Student: What surface does this minibinder cover on its target, precorrin-6y methyltransferase from the Terrabacteria group?

The target sequence is: MLTLAALAPRPGQRLWDVGAGSGAIAVQWCRSWPGCTAVAFERDERRRRNIGFNAAAFGVSVDVRGDAPDAFDDAARPSVIFLGGGVTQPGLLEACLDSLPAGGNLVANAVTVESEAALAHAYSRLGGELRRFQHYLGEPLGGFTGWRPQLPVTQWSVTKR

The 63-residue binder starts as: SKESEERKRKIVRIVRKFFKENGLEFTEEIRSIIEKKVRDNPDEDDDEMIEDMLEFFELMFIL

Predicted structure:
Amino acid sequence: MLTLAALAPRPGQRLWDVGAGSGAIAVQWCRSWPGCTAVAFERDERRRRNIGFNAAAFGVSVDVRGDAPDAFDDAARPSVIFLGGGVTQPGLLEACLDSLPAGGNLVANAVTVESEAALAHAYSRLGGELRRFQHYLGEPLGGFTGWRPQLPVTQWSVTKR
Amino acid sequence: SKESEERKRKIVRIVRKFFKENGLEFTEEIRSIIEKKVRDNPDEDDDEMIEDMLEFFELMFIL
């Protein structure tokens, strides 16, 4: 939800969901506007199959490809990229940025210290926006209510000039 | 089978708890999706399947 808002889908746009995992971002993207399409890049075969299942369950079709960046050459070009994993992989962020047209958008999420550091470095070099999200669930604590913190997420977004 | 039905009920209960904890509506459509995944993947490890589902739904409805 927060990630889709940052991606800001518009009718007819193509997303690359890089390190797609479960395919949730690609699925949300394809459901947002008529003509929105997605290519999902995921190295793990079991997860690629699961992306197909999740897409079908939500009434959309996602073009599921193998490992990034090797699979980029044969994929239809994007106007928006989500980088959900692999930002610490040498050359991957650069390959993503090289694949975007001028005016294209990239959004990246990080949940580890190492990936957050990579996003902070990218932000200092390229600008854009840097956000951090953390939510808390109220739960019983004896006769009172306590907070159970969830994992914080760091998000970097940038428009390619 | 009885084992398949019990497995399905167990997994649905775990995912429904996640929805409730996050203030998300647990619809019949969501239940049907979960049940189909469990039915179509009889040999998949339960914990891995649950982890995948929770990741998917967290990204779909929260993050």

Tutor: It covers a largely helical surface. Target A24, V27, F53, A57 and F58 form a nonpolar patch, bordered by polar N50 and N54 and positively charged R46. The binder lays its second and third helices there and also reaches the target's N-terminus and strand residue R148. Every structure and binding outcome discussed here comes from computational prediction rather than measurement.

Student: Each candidate is compared with the parent sequence, the best design so far. What does the replacement E21D do?

Tutor: Binder E21, in the first helix, forms a salt bridge with target R148. Predicted binding is essentially unchanged, and E21 stays. The shorter aspartate loses the bridge and only grazes target L137, suggesting that the bridge contributes little.

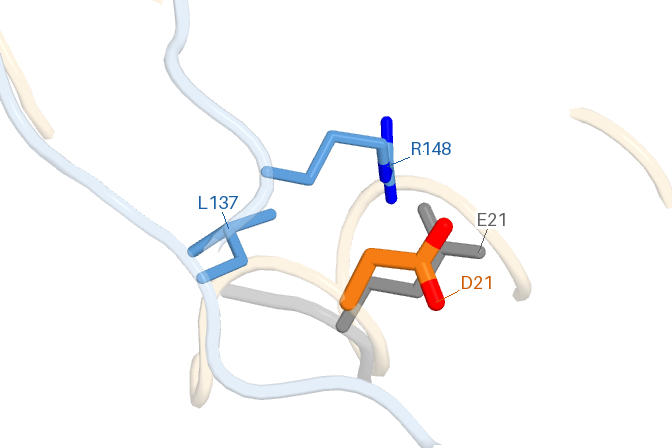
Binder E21D beside target L137 and R148, with the old side chain gray, the new one orange and target residues blue. Only one of the repeated predictions is pictured each time, with dashes for its possible hydrogen bonds; the discussion ignores those that don't recur across predictions.

Student: What about I62W with L63M?

Tutor: At the binder's tail, I62 brushes target M1, L2 and H135, while L63 makes backbone hydrogen bonds to target M1, L2 and T3 and rests on V153. The pair brings a large predicted loss. W62 lies against target H135 and L137, and M63 keeps the leucine's contacts, but the E21 bridge and binder L59's backbone bond to target M1 disappear. Added bulk may shift the helix, though neither replacement is isolated.

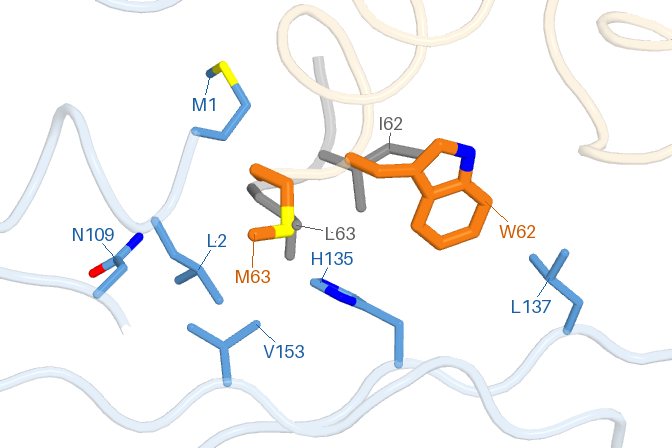
Binder I62W and L63M with target M1, L2, H135, L137 and V153.

Student: And E58P?

Tutor: Binder E58, in the third helix, has only slight contact with target H135. This candidate comes out far behind in the prediction. P58 makes no lasting contact, and although binder E48 and D52 gain contacts, backbone bonds to target M1 and T3 are lost. Proline lacks the amide hydrogen that helices use for bonding, so it probably distorts this one.

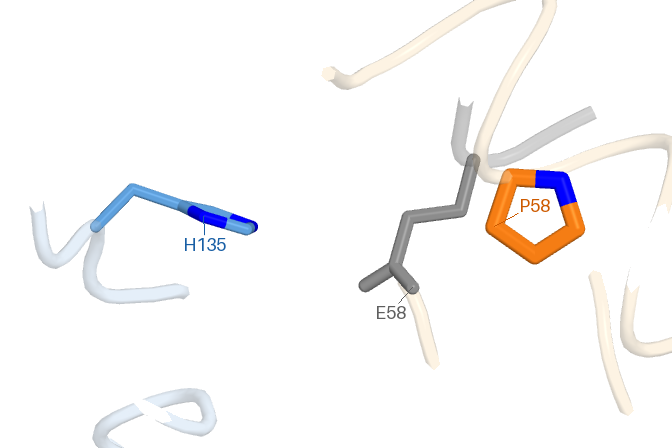
Binder E58P near target H135.

Student: How does N41D with L63N fare?

Tutor: Binder N41 sits in a loop without steady contacts, and L63 holds the target's N-terminus and V153. Predicted binding is improved, and both replacements enter the parent sequence. D41 still has no partner, and N63 keeps only the backbone bond to target M1. Elsewhere, binder I33 meets target F53, binder F61 meets target F58, and binder D52 hydrogen-bonds to target N50, while some polar links go, including binder K37's to target N54. A looser tail may let the helices settle differently, but the credit cannot be divided.

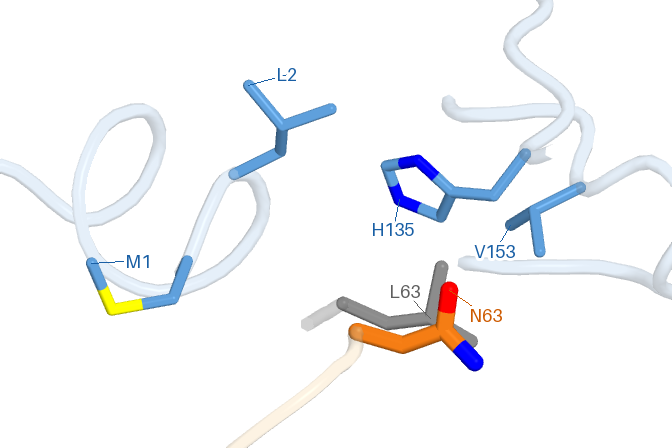
Binder L63N with target M1, L2, H135 and V153.

Student: What happens with E44D?

Tutor: Binder E44, a loop residue, pairs with target R46. The replacement is predicted to be neutral and is not kept. D44 preserves the salt bridge and binder E48 adds one to the same arginine, so either acid seems to fit.

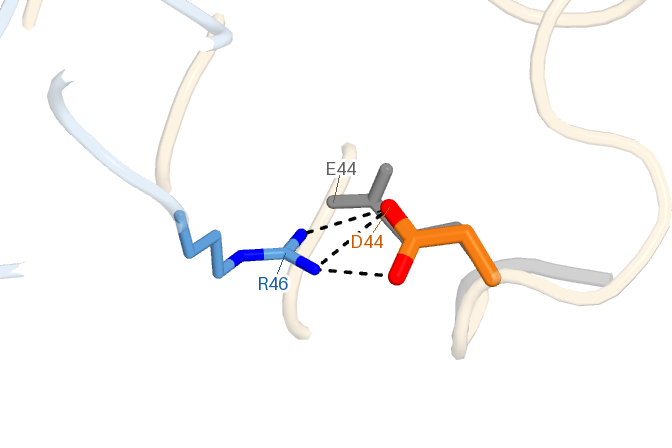
Binder E44D beside target R46.

Student: And K37M together with E55S?

Tutor: Binder K37, in the second helix, hydrogen-bonds to target N50 and lies against F53. Binder E55, in the third, skims target S22 and R47. Predicted binding is sharply reduced. M37 sits against target N54, A57 and F58, S55 has no stable contact, and binder I33 and K36 leave target F53. The second helix appears to slide, though this pair alone cannot show which replacement is responsible.

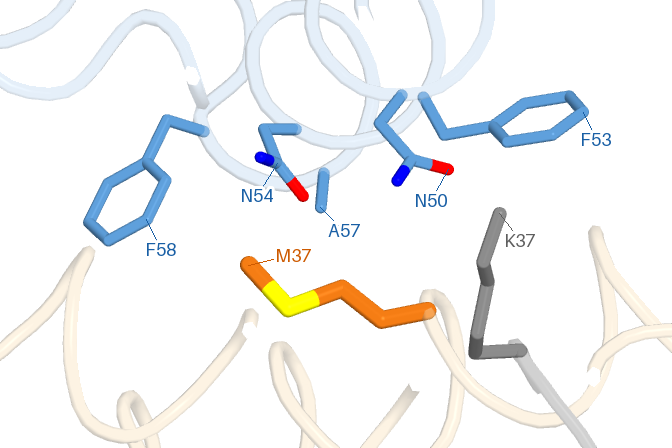
Binder K37M among target N50, F53, N54, A57 and F58.

Student: What of D52K with F56W?

Tutor: Both lie in the binder's third helix. D52 bonds to target R46 and N50, and F56 nestles among target S22, A24, N54 and F58. The combination is predicted to be strongly deleterious. No reliable binding arrangement emerges, so new contacts cannot be assigned. Lysine could repel R46, tryptophan could overfill the site, or both.

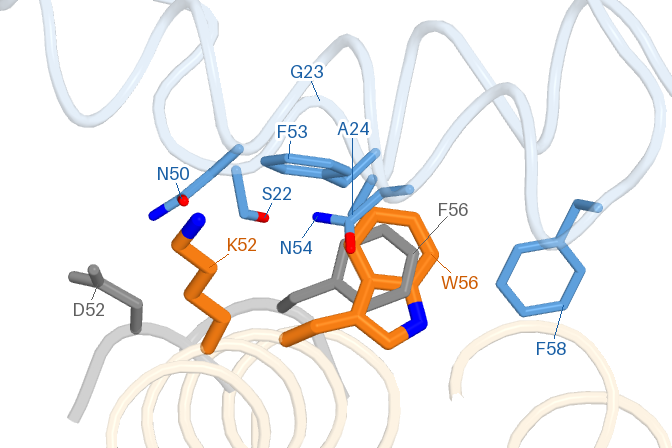
Binder D52K and F56W with target S22, A24, N50, N54 and F58.

Student: What does K37M do alone?

Tutor: Binder K37 again starts against target N50 and F53. There is a large predicted loss even with E55 intact. Methionine again moves to target N54, A57 and F58, and binder I33 and K36 lose F53. Lysine probably suits this boundary because its hydrocarbon stem covers the ring while its amine bonds to N50.

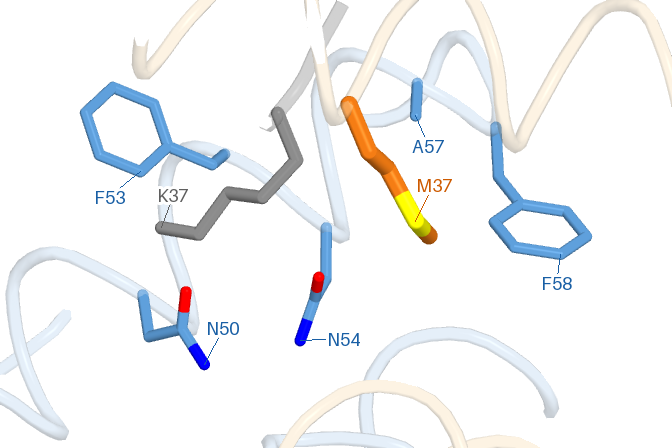
Binder K37M with target N50, F53, N54, A57 and F58.

Student: How about K36R with E44D?

Tutor: Binder K36 leans on target F53 from the second helix, and binder E44 bridges to target R46. Predicted binding is about the same, so the parent sequence stands. R36 still covers F53, as another long side chain plausibly would. D44 has no steady contact this time, hinting that its bridge is dispensable.

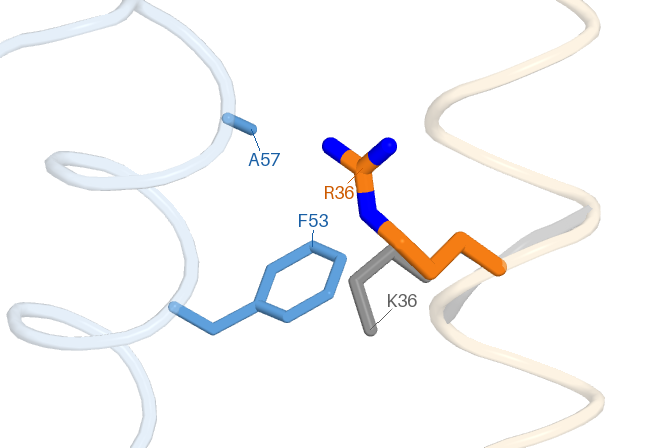
Binder K36R beside target F53 and A57.

Student: And E48Q?

Tutor: Binder E48, early in the third helix, just reaches target R46. This candidate comes out ahead in the prediction, and Q48 joins the parent sequence. Glutamine rests more fully against R46. Removing a charge may ease repulsion among the binder's clustered acids while keeping a polar group beside the arginine.

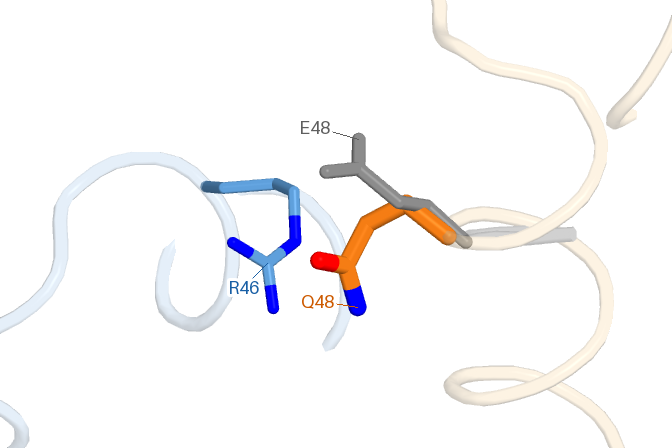
Binder E48Q beside target R46.

Student: What does D40L do?

Tutor: Binder D40, at the end of the second helix, grazes target F53. Predicted binding is greatly reduced. Leucine makes fuller contact with F53 and binder E21 gains a backbone bond to target R148, but binder D52 loses its bond to target N50. The new packing may displace the binder, though the contacts hardly explain so large an effect.

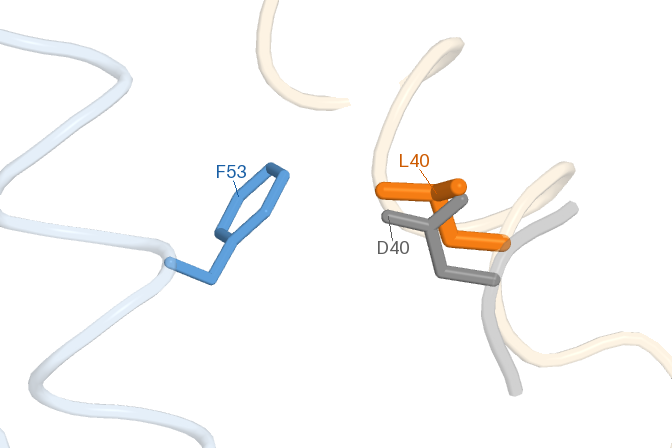
Binder D40L beside target F53.

Student: What about I33M with K36P?

Tutor: In the binder's second helix, I33 covers target F53, A57 and F58, and K36 also meets F53. The candidate falls far behind in the prediction. M33 keeps A57 and F58, but neither new residue holds F53. Proline may also bend the helix, although the two replacements' effects cannot be separated.

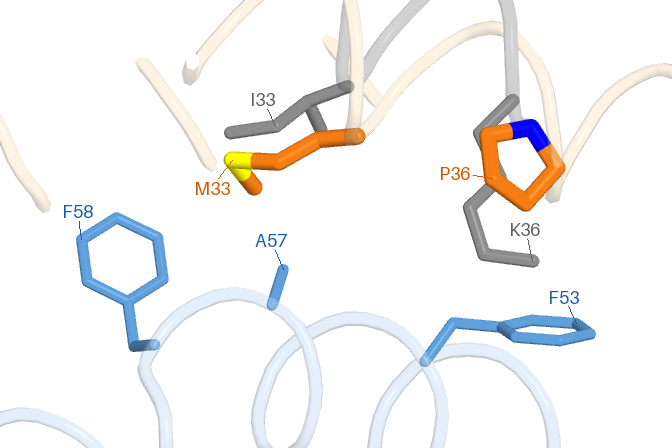
Binder I33M and K36P with target F53, A57 and F58.

Student: And D52F?

Tutor: Binder D52 has a salt bridge to target R46 and a hydrogen bond to N50. The replacement is predicted to be deleterious. Phenylalanine lies against target R46, R47 and N50, and binder Q48 loses its hold on R46. Ring contact apparently cannot make up for the lost polar bonds.

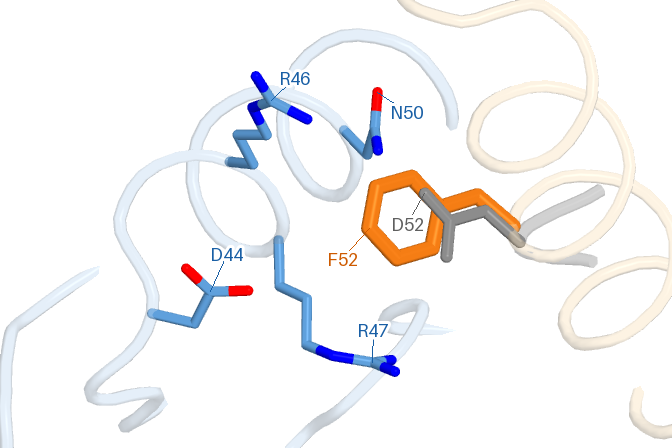
Binder D52F with the target's D44, R46, R47 and N50.

Student: How does L59M fare?

Tutor: Binder L59, in the third helix, touches target A24 and has a backbone hydrogen bond with Q28. Predicted binding is effectively unchanged, and leucine stays. Methionine keeps both contacts and adds target I25, suggesting room for a similar nonpolar side chain.

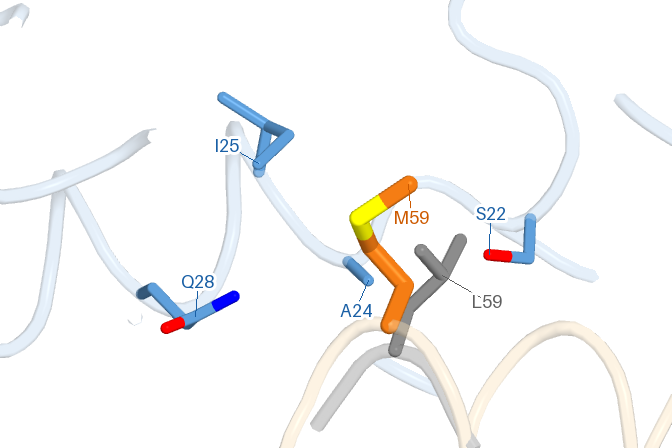
Binder L59M with target S22, A24, I25 and Q28.

Student: And F61Y?

Tutor: Binder F61, late in that helix, rests on target F58. The candidate comes out level in the prediction and is not adopted. Tyrosine only brushes target M1 and F58, so close packing here seems to be optional.

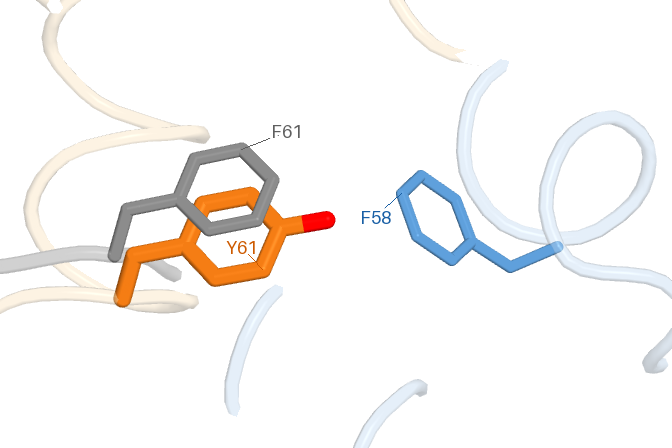
Binder F61Y beside target F58.

Student: What happens with L59H and M60N?

Tutor: Binder L59 meets target A24 and Q28, while binder M60 fits against target A24, V27, Q28 and F58. The predicted loss is large. H59 retains the leucine's contacts, but N60 scarcely reaches the methionine's partners. A short polar residue probably covers this nonpolar patch poorly, although histidine may contribute too.

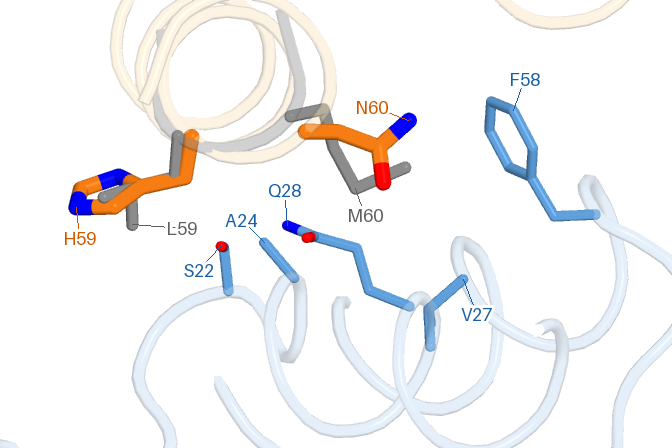
Binder L59H and M60N with target S22, A24, V27, Q28 and F58.

Student: What about F56I with I62V?

Tutor: Binder F56 sits among target S22, A24, N54 and F58, and binder I62 skims target H135. Predicted binding is severely reduced. The binder cannot be placed with confidence, so poorer filling of the phenylalanine's site is only a plausible explanation.

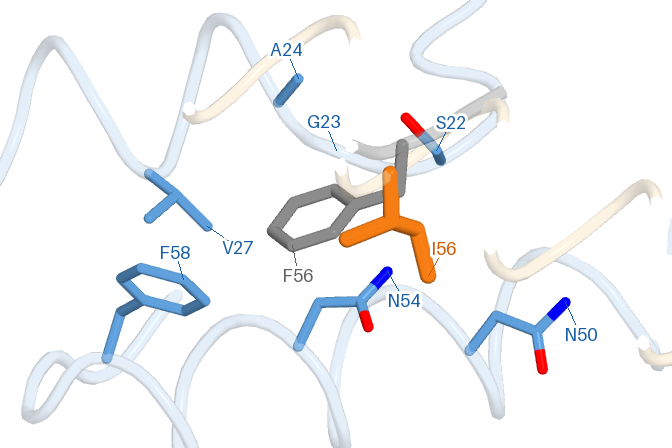
Binder F56I, laid onto the parent sequence's pose, with target S22, A24, N54 and F58.

Student: And E58R with I62V?

Tutor: Binder E58 lightly contacts target Q150, as binder I62 does target H135. The pair is predicted to be neutral, and neither is kept. Both new residues lack steady contacts. This tolerance suggests that F56I drives the previous loss, and that E58P suffers from its backbone effect more than from losing a charge.

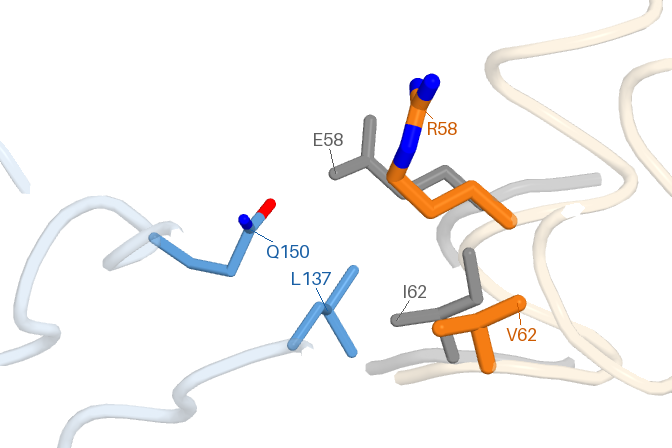
Binder E58R and I62V near target L137 and Q150.

Student: How does E44K with D52P do?

Tutor: Binder E44 now bridges to target R46 and R49, and binder D52 bonds to target R46 and N50. This candidate comes out far behind in the prediction. No trustworthy arrangement is found. Lysine may repel the arginines, while proline removes an acid and may disrupt the third helix.

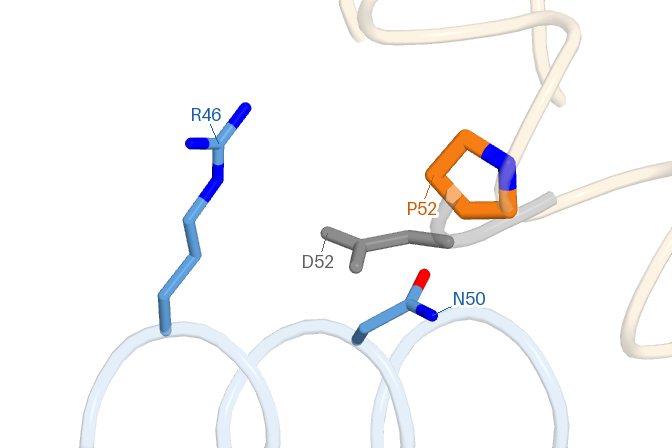
Binder D52P with target R46 and N50.

Student: Which design is best overall?

Tutor: The one carrying N41D, E48Q and L63N. Its predicted binding is improved over the start, and its interface is modelled with confidence, including hydrogen bonds from binder N22 to target R148 and from binder N63 to target H135.

Its sequence is: SKESEERKRKIVRIVRKFFKENGLEFTEEIRSIIEKKVRDDPDEDDDQMIEDMLEFFELMFIN

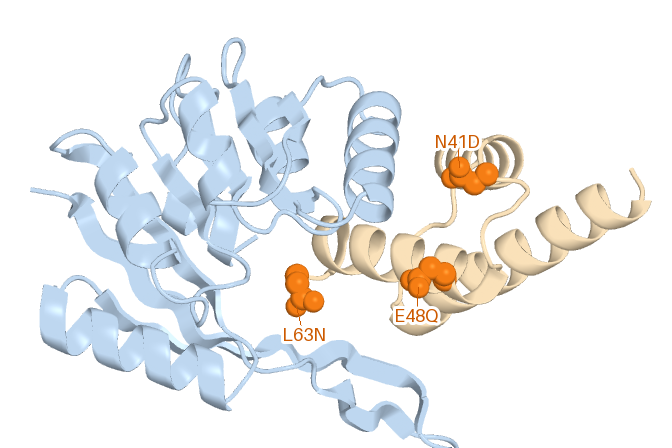
The whole final complex, with the target pale blue, the binder pale orange and side chains that differ from the start as orange spheres.

Student: So what does this target want from a binder?

Tutor: The predictions favor nonpolar coverage of target A24, V27, F53, A57 and F58 by binder I33, F56, M60 and leucine or methionine at 59, although the evidence for the first three comes from paired replacements. At the polar border, they favor binder K37 spanning target F53 and N50, a long side chain at binder 36, binder D52 linking target R46 and N50, and neutral binder Q48 beside R46. Binder D41 and N63 are favored as a pair.

Binder positions 21, 44, 61 and 62 tolerate conservative changes, and 58 accepts arginine. The predictions argue against proline in the contacting helices, hydrophobic replacements at binder 37, 40 or 52, and, less certainly, a bulkier tail or positive charge facing target R46.